Nanobody design against a Fusarium BTB domain protein

The target was a BTB domain-containing protein from the Fusarium fujikuroi species complex, possibly a single domain of it. Its site was a largely helical surface bordered by loops.

Target sequence: MAGRYYNTDYLSDITVTCEGQVFMAHRIILSAHSKCFAKMLNGNWKESSEGNVEIKDFDPGVVDAMLRFIYSFEYDNTQGTPPMILDAHMYQIADKYDIAALKTESKKKFELSIANGWATDDFPVAANLVYVSTPSEDRGLRDLVVEIARKNIDQLVSKDGFCELTRETPDFSADLISFLCGKDFEHGKSYPSASN

Starting nanobody: QVQLVESGGGLVQAGGSLRLSCTASGYEFEFNVMAWYRQAPGKERELVAAIIGDDITLYADSVKGRFTISRDNTKNTVSLQMDSLKPEDTAVYYCNAIHIEWEEPGMNDFWGQGTQVTVSS

Predicted structure:
Amino acid sequence: MAGRYYNTDYLSDITVTCEGQVFMAHRIILSAHSKCFAKMLNGNWKESSEGNVEIKDFDPGVVDAMLRFIYSFEYDNTQGTPPMILDAHMYQIADKYDIAALKTESKKKFELSIANGWATDDFPVAANLVYVSTPSEDRGLRDLVVEIARKNIDQLVSKDGFCELTRETPDFSADLISFLCGKDFEHGKSYPSASN
Amino acid sequence: QVQLVESGGGLVQAGGSLRLSCTASGYEFEFNVMAWYRQAPGKERELVAAIIGDDITLYADSVKGRFTISRDNTKNTVSLQMDSLKPEDTAVYYCNAIHIEWEEPGMNDFWGQGTQVTVSS
């Protein structure tokens, strides 16, 4: 039912473009899912009919998956791009456009993807992506990455890709050390303070 | 059964004002979006104004500064105050409401039957 409006001309009043690819969209649907779009579209209305949102910092596949989620409440991470890498990009685009439901769904998918694939060469790539695309105060994906690395550290230290991750991504390495040495290993827990 | 009932349309001279009202019935939840669309003869239906939640509003450029959308959740009503009306505002105005269901994902849209607004020179 909801997906019937996806990329359709019916009542479309805005386009989303990415690297020349054009998606037909609806201001009120984008705005219902995103305060960022709501504010952007309120301030950027064009008289007479056509507006456009150009997205330059994500690939068309990520933009398409975002729009499918907005219209159908799901995206498919099983085609093309490795699942954990797509899920991290989906978290990033959800954060940029303040799409809370997508941020939650992409985190859920990311957790499953790394649980299934931490031993693959995709994991160090996804971990680096998480750390370069999120601020340090956003623990959503960072804590998941570090916890799976802590749990499986004995196997991971023998993998060249993981070792490269630890050298190239200092904030990941700092977090990993803290998790390996912390008293609480539950997600979202702060580390013990020195004053204790 | 969700029903949207518009009222307040009519004939008015250019420069005048009208207030459209739309009352929703037959449901137990608040809509995520309530909106007004319009369709003039020979033209496609277009968004005029929308209110998302309680306080985020969107307006078409052609009505910005002249029209004000508001909603009263206690009466399940959305209103469109239309000031400084122009002949170009002549159209059938449709109430629209959107409910987003998160637990079994879906988006349902509901439409009224429309009310005629005619602005004479």

Residues were numbered sequentially along each chain, not by an antibody scheme. The site included the target's N-terminal segment, the stretch from R27 to N44, the region around F73, and A101 and E105. All structures and binding outcomes here were computed, and none was measured. Each candidate was made from, and compared with, the best design so far, called the parent sequence.

The first candidate carried I56H in the nanobody's CDR2, where the isoleucine lay against target A38. Predicted affinity fell sharply. The model could not place the variant reliably, so its contacts were unknown. A polar imidazole was probably a poor partner for the methyl group of alanine.

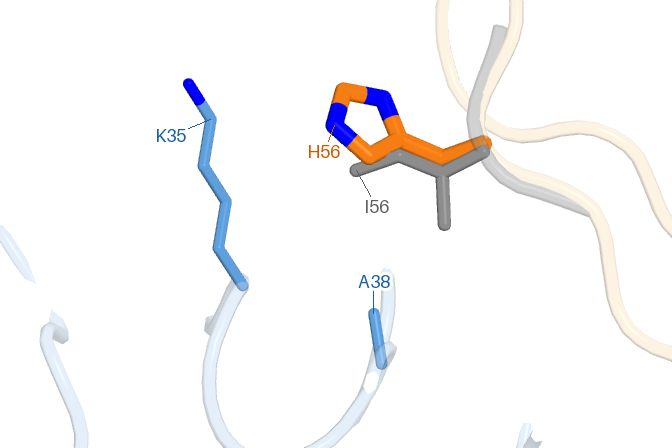
I56H laid onto the parent's pose near target K35 and A38, with the old side chain gray, the new one orange and target residues blue. These views use one predicted model apiece and draw its polar contacts as dashes; the text goes by what most predictions agree on, which may be fewer bonds.

D109R changed a CDR3 aspartate that formed a salt bridge with target R4 and both touched and hydrogen-bonded to Y5. The predicted effect was strongly negative. No dependable pose emerged, but reversing the charge beside R4 would plausibly have turned attraction into repulsion.

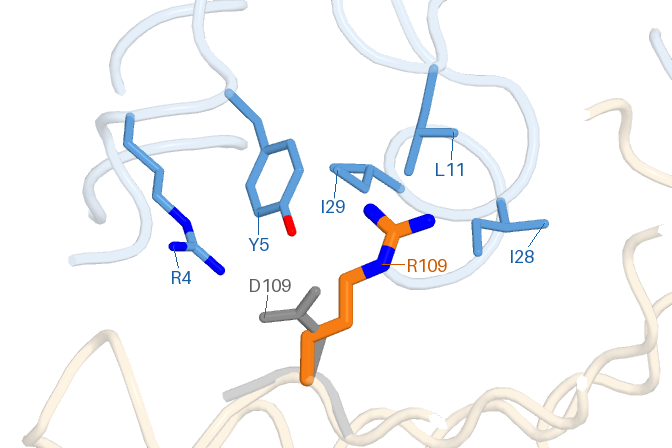
D109R laid onto the parent's pose, with target R4, Y5, L11, I28 and I29.

In CDR2, L58P replaced a leucine resting on target R27, I28 and N42. This candidate came out behind in the prediction, and its placement was uncertain. Proline has less reach than leucine and constrains the backbone, and either could have disturbed the fit.

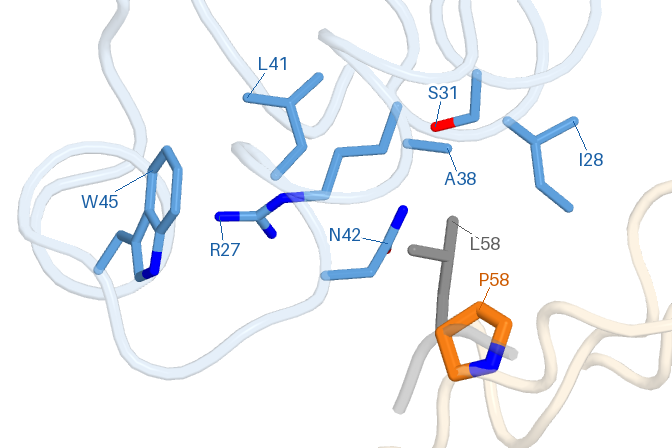
L58P among target R27, I28, L41 and N42.

D109N exchanged the aspartate facing target R4 and Y5 for its neutral amide. It was expected to reduce affinity greatly, again without a trustworthy pose. Asparagine keeps the size and can still hydrogen-bond, so together with D109R this suggested that the negative charge mattered in this parent.

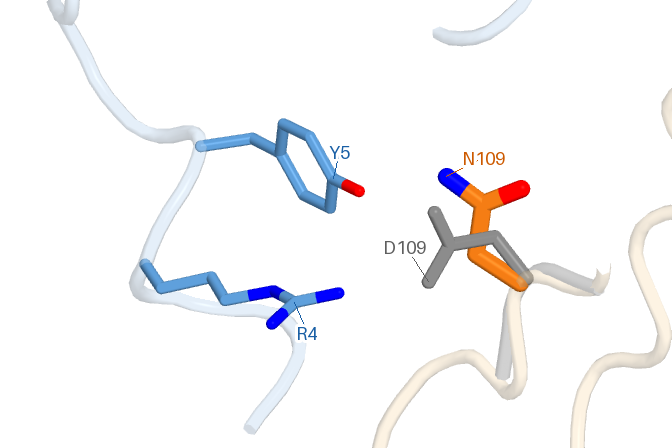
D109N laid onto the parent's pose beside target R4 and Y5.

L58S put a serine where the leucine met target R27, I28 and N42. Predicted affinity fell a long way, and the binding mode was unresolved. Both replacements at 58 shortened the side chain, which pointed to a need for leucine's nonpolar bulk.

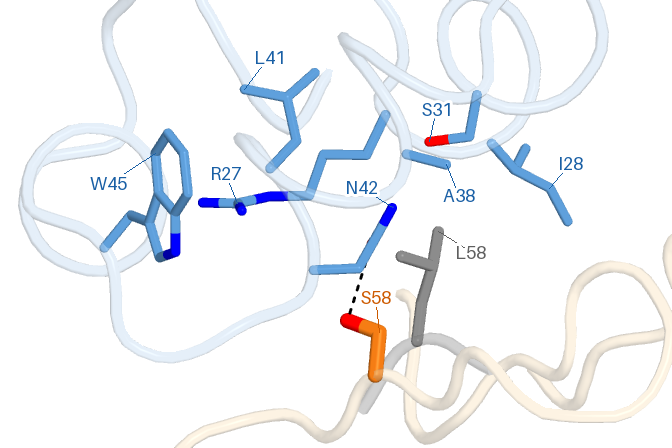
L58S with target R27, I28, L41 and N42.

The next replacement was W102Y in CDR3, where tryptophan contacted target F73 and A101. The predicted effect was positive, and the candidate became the parent sequence. Tyrosine kept both partners, and framework Y37 gained contact with target L11. The smaller ring may have fitted more easily, although the contacts did not clearly explain the gain.

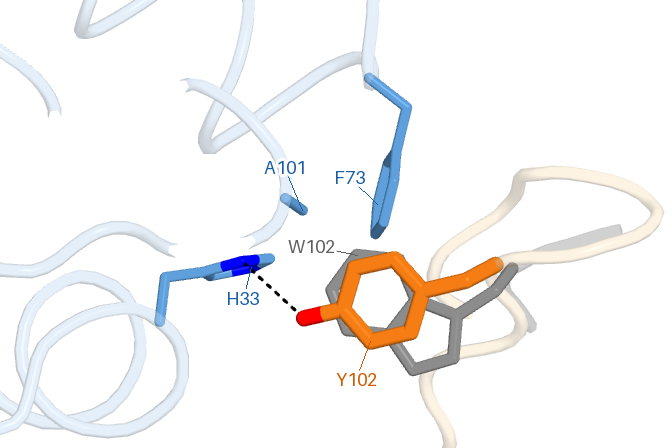
W102Y beside target H33, F73 and A101.

Y102D then swapped that tyrosine, lying against target F73 and A101, for aspartate. It came out behind in the prediction. D102 made no lasting contact and the nanobody's I100 lost target F73, while I56 picked up target K39. A short, charged side chain presumably could not cover this nonpolar patch as either aromatic ring had.

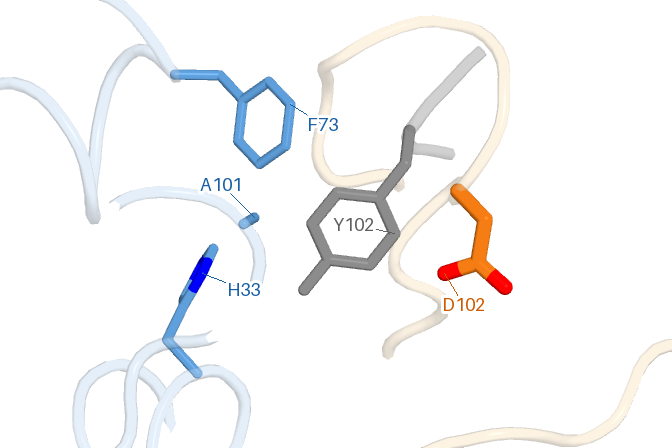
Y102D with target H33, F73 and A101.

P105R changed a CDR3 proline that leaned on target F73. Predicted affinity rose, and the replacement was carried forward. Arginine still lay along F73, but also hydrogen-bonded to its backbone and formed a salt bridge with target E105. A long nonpolar stem ending in a positive charge seemed well matched to an aromatic ring with an acid nearby.

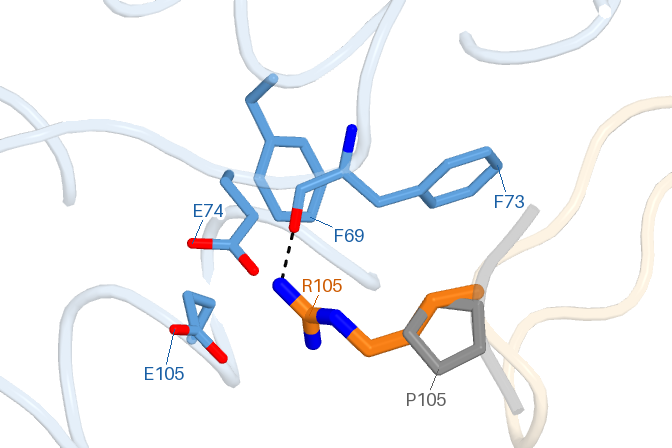
R105, from P105R, near target F69, F73, E74 and E105.

One candidate combined I98L, Y102N and D109E, all in CDR3. In the parent, I98 touched target I28, and Y102 hydrogen-bonded to H33 while lying against H33, F73 and A101. D109 touched and hydrogen-bonded to Y5, though it no longer showed the bridge to R4. The combination was expected to reduce affinity substantially. L98 and E109 kept their predecessors' contacts, but N102 retained only F73. The nanobody's R105 lost its hydrogen bond to F73, and M107 lost both F73 and a backbone hydrogen bond to target A2. Removal of the ring at 102 was a plausible cause, but no replacement was isolated.

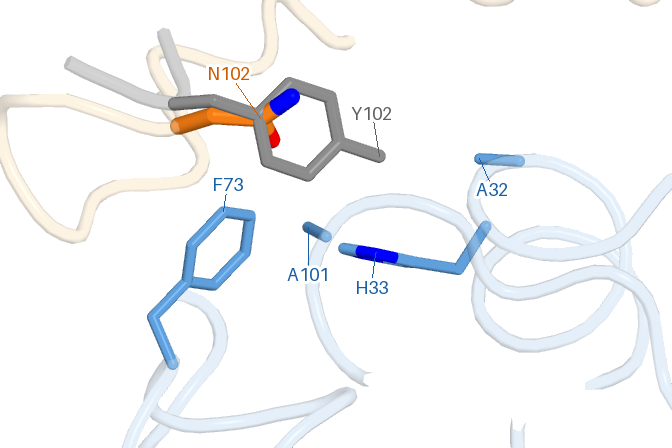
Y102N with target A32, H33, F73 and A101.

G106T added a side chain at a CDR3 glycine that only grazed target F73. It came out ahead in the prediction and became the parent sequence. Threonine also just brushed F73, and the nanobody's V33 lost target I28, so the contacts offered no explanation. The branched residue may have steadied the loop.

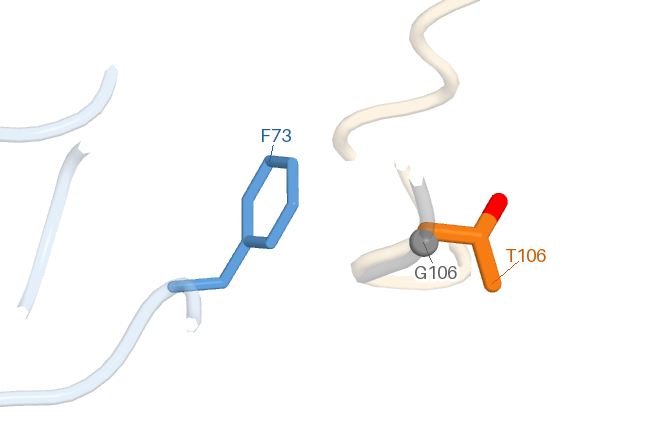
G106T next to target F73.

M107Q altered a CDR3 methionine nestled among target A2, I29, H33, Y71 and F73. Predicted affinity was essentially unchanged, and methionine stayed. Glutamine touched F73 and hydrogen-bonded to H33 and the backbone of I70, while its own backbone bonded to that of A2. Polar bonds apparently compensated for the lost nonpolar contact.

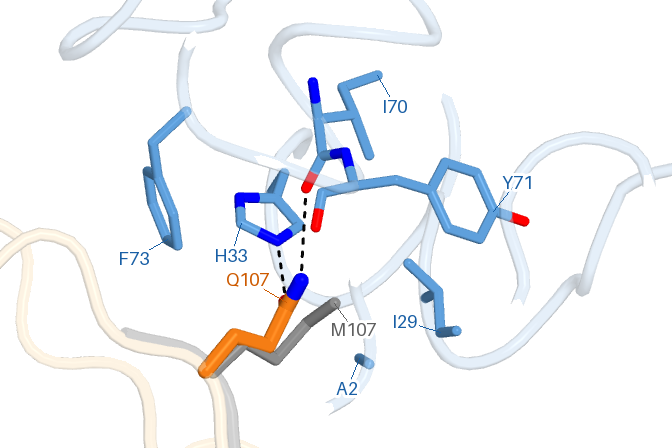
M107Q among target A2, I29, H33, I70, Y71 and F73.

Y59L in CDR2 was next combined with I100R and Y102D in CDR3. The backbone of Y59 had hydrogen-bonded to target W45, I100 had touched A32, H33 and F73, and Y102 had engaged H33, F73 and A101. The predicted effect was strongly negative. Neither L59 nor D102 held a stable contact. R100 kept A32 and F73 and hydrogen-bonded to the A32 backbone, but lost H33. Elsewhere, V33 regained target I28 and D109 stopped lying against Y5. Y102D had been unfavorable alone and probably contributed, while the share of I100R remained unknown.

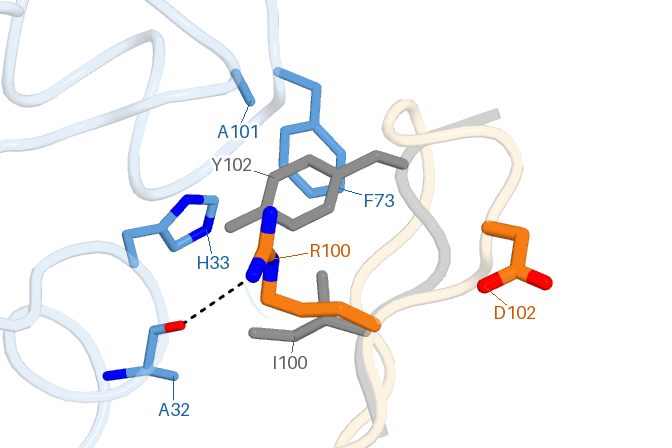
I100R and Y102D with target A32, H33, F73 and A101.

Another candidate joined V33A in CDR1 with I98L and E101D in CDR3. V33 had touched target A32, I98 had touched I28, and E101 had no persistent partner. This set was expected to enhance affinity, and all of it was kept. A33 now met I28, L98 moved to I29, and D101 stayed out of contact. Target I28 gained the nanobody's A50 but lost framework Y37 and L47. The nonpolar side chains may have settled better around I28 and I29, though no single replacement could be credited.

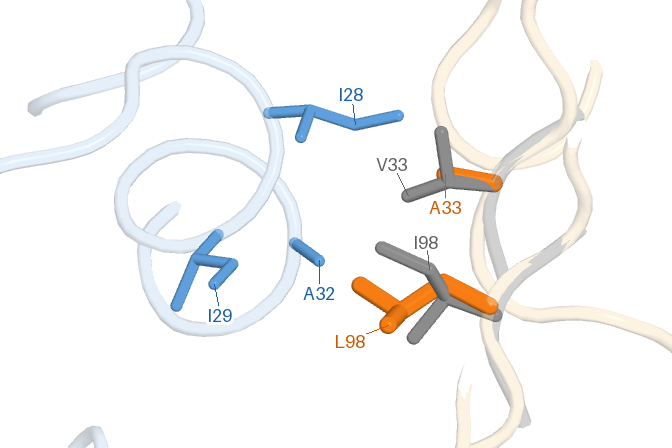
I98L and V33A around target I28, I29 and A32.

Y59L was then tried alone, in a parent whose tyrosine made only glancing contact with target R27. The predicted effect was neutral, and the parent was retained. Leucine found no regular partner, suggesting that this side chain contributed little.

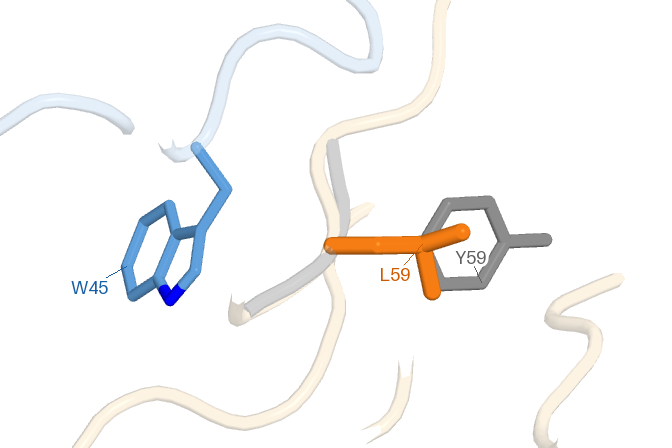
Y59L near target W45.

A33Y, Y59I and R105G were introduced together. A33 had rested on target I28, Y59 had skimmed R27, and R105 had lain along F73, bonding to its backbone and pairing with E105. The candidate came out far behind in the prediction. Y33 still touched I28, I59 had no consistent contact, and G105 merely brushed F73. The nanobody's L58 also lost target L41, and L98 lost I29. Loss of the arginine's interactions and crowding by Y33 were both plausible causes, which this candidate could not separate.

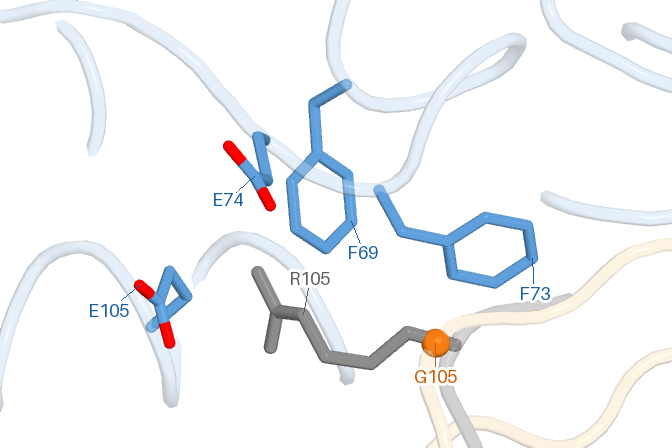
R105G with target F69, F73, E74 and E105.

The best design overall carried V33A, I98L, E101D, W102Y, P105R and G106T. It came out far ahead of the starting nanobody in the prediction, with a confidently modelled interface.

Final sequence: QVQLVESGGGLVQAGGSLRLSCTASGYEFEFNAMAWYRQAPGKERELVAAIIGDDITLYADSVKGRFTISRDNTKNTVSLQMDSLKPEDTAVYYCNALHIDYEERTMNDFWGQGTQVTVSS

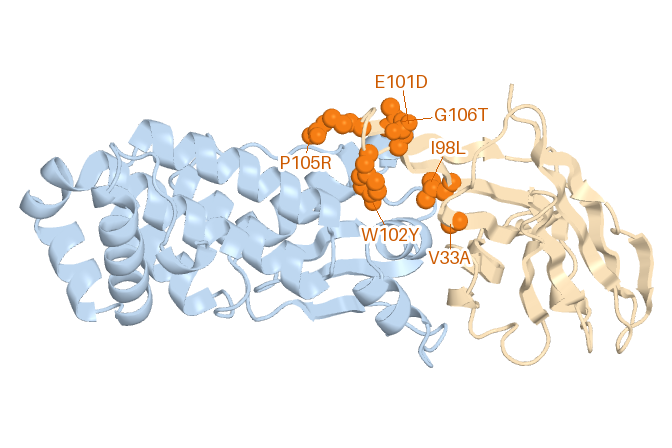
The final complex, with the target pale blue, the nanobody pale orange and side chains that differ from the start as orange spheres.

The predictions favored a mostly nonpolar interface with a few well-placed charges. In CDR3, they favored an aromatic residue at 102, tyrosine over tryptophan, against target H33, F73 and A101, and arginine at 105, reaching F73 and E105. I100 and M107 completed the cover of F73, with glutamine tolerated at 107. Aspartate was preferred at 109, near target Y5, and threonine over glycine at 106.

In CDR2, the predictions favored branched aliphatic side chains, with I56 against target A38 and L58 against R27, L41 and N42. A33, A50 and L98 met target I28 and I29, though the evidence for A33 and L98 came only from a combined change. Position 59 tolerated leucine. The replacements to avoid, by these predictions, were histidine at 56, proline or serine at 58, aspartate at 102, and arginine or asparagine at 109.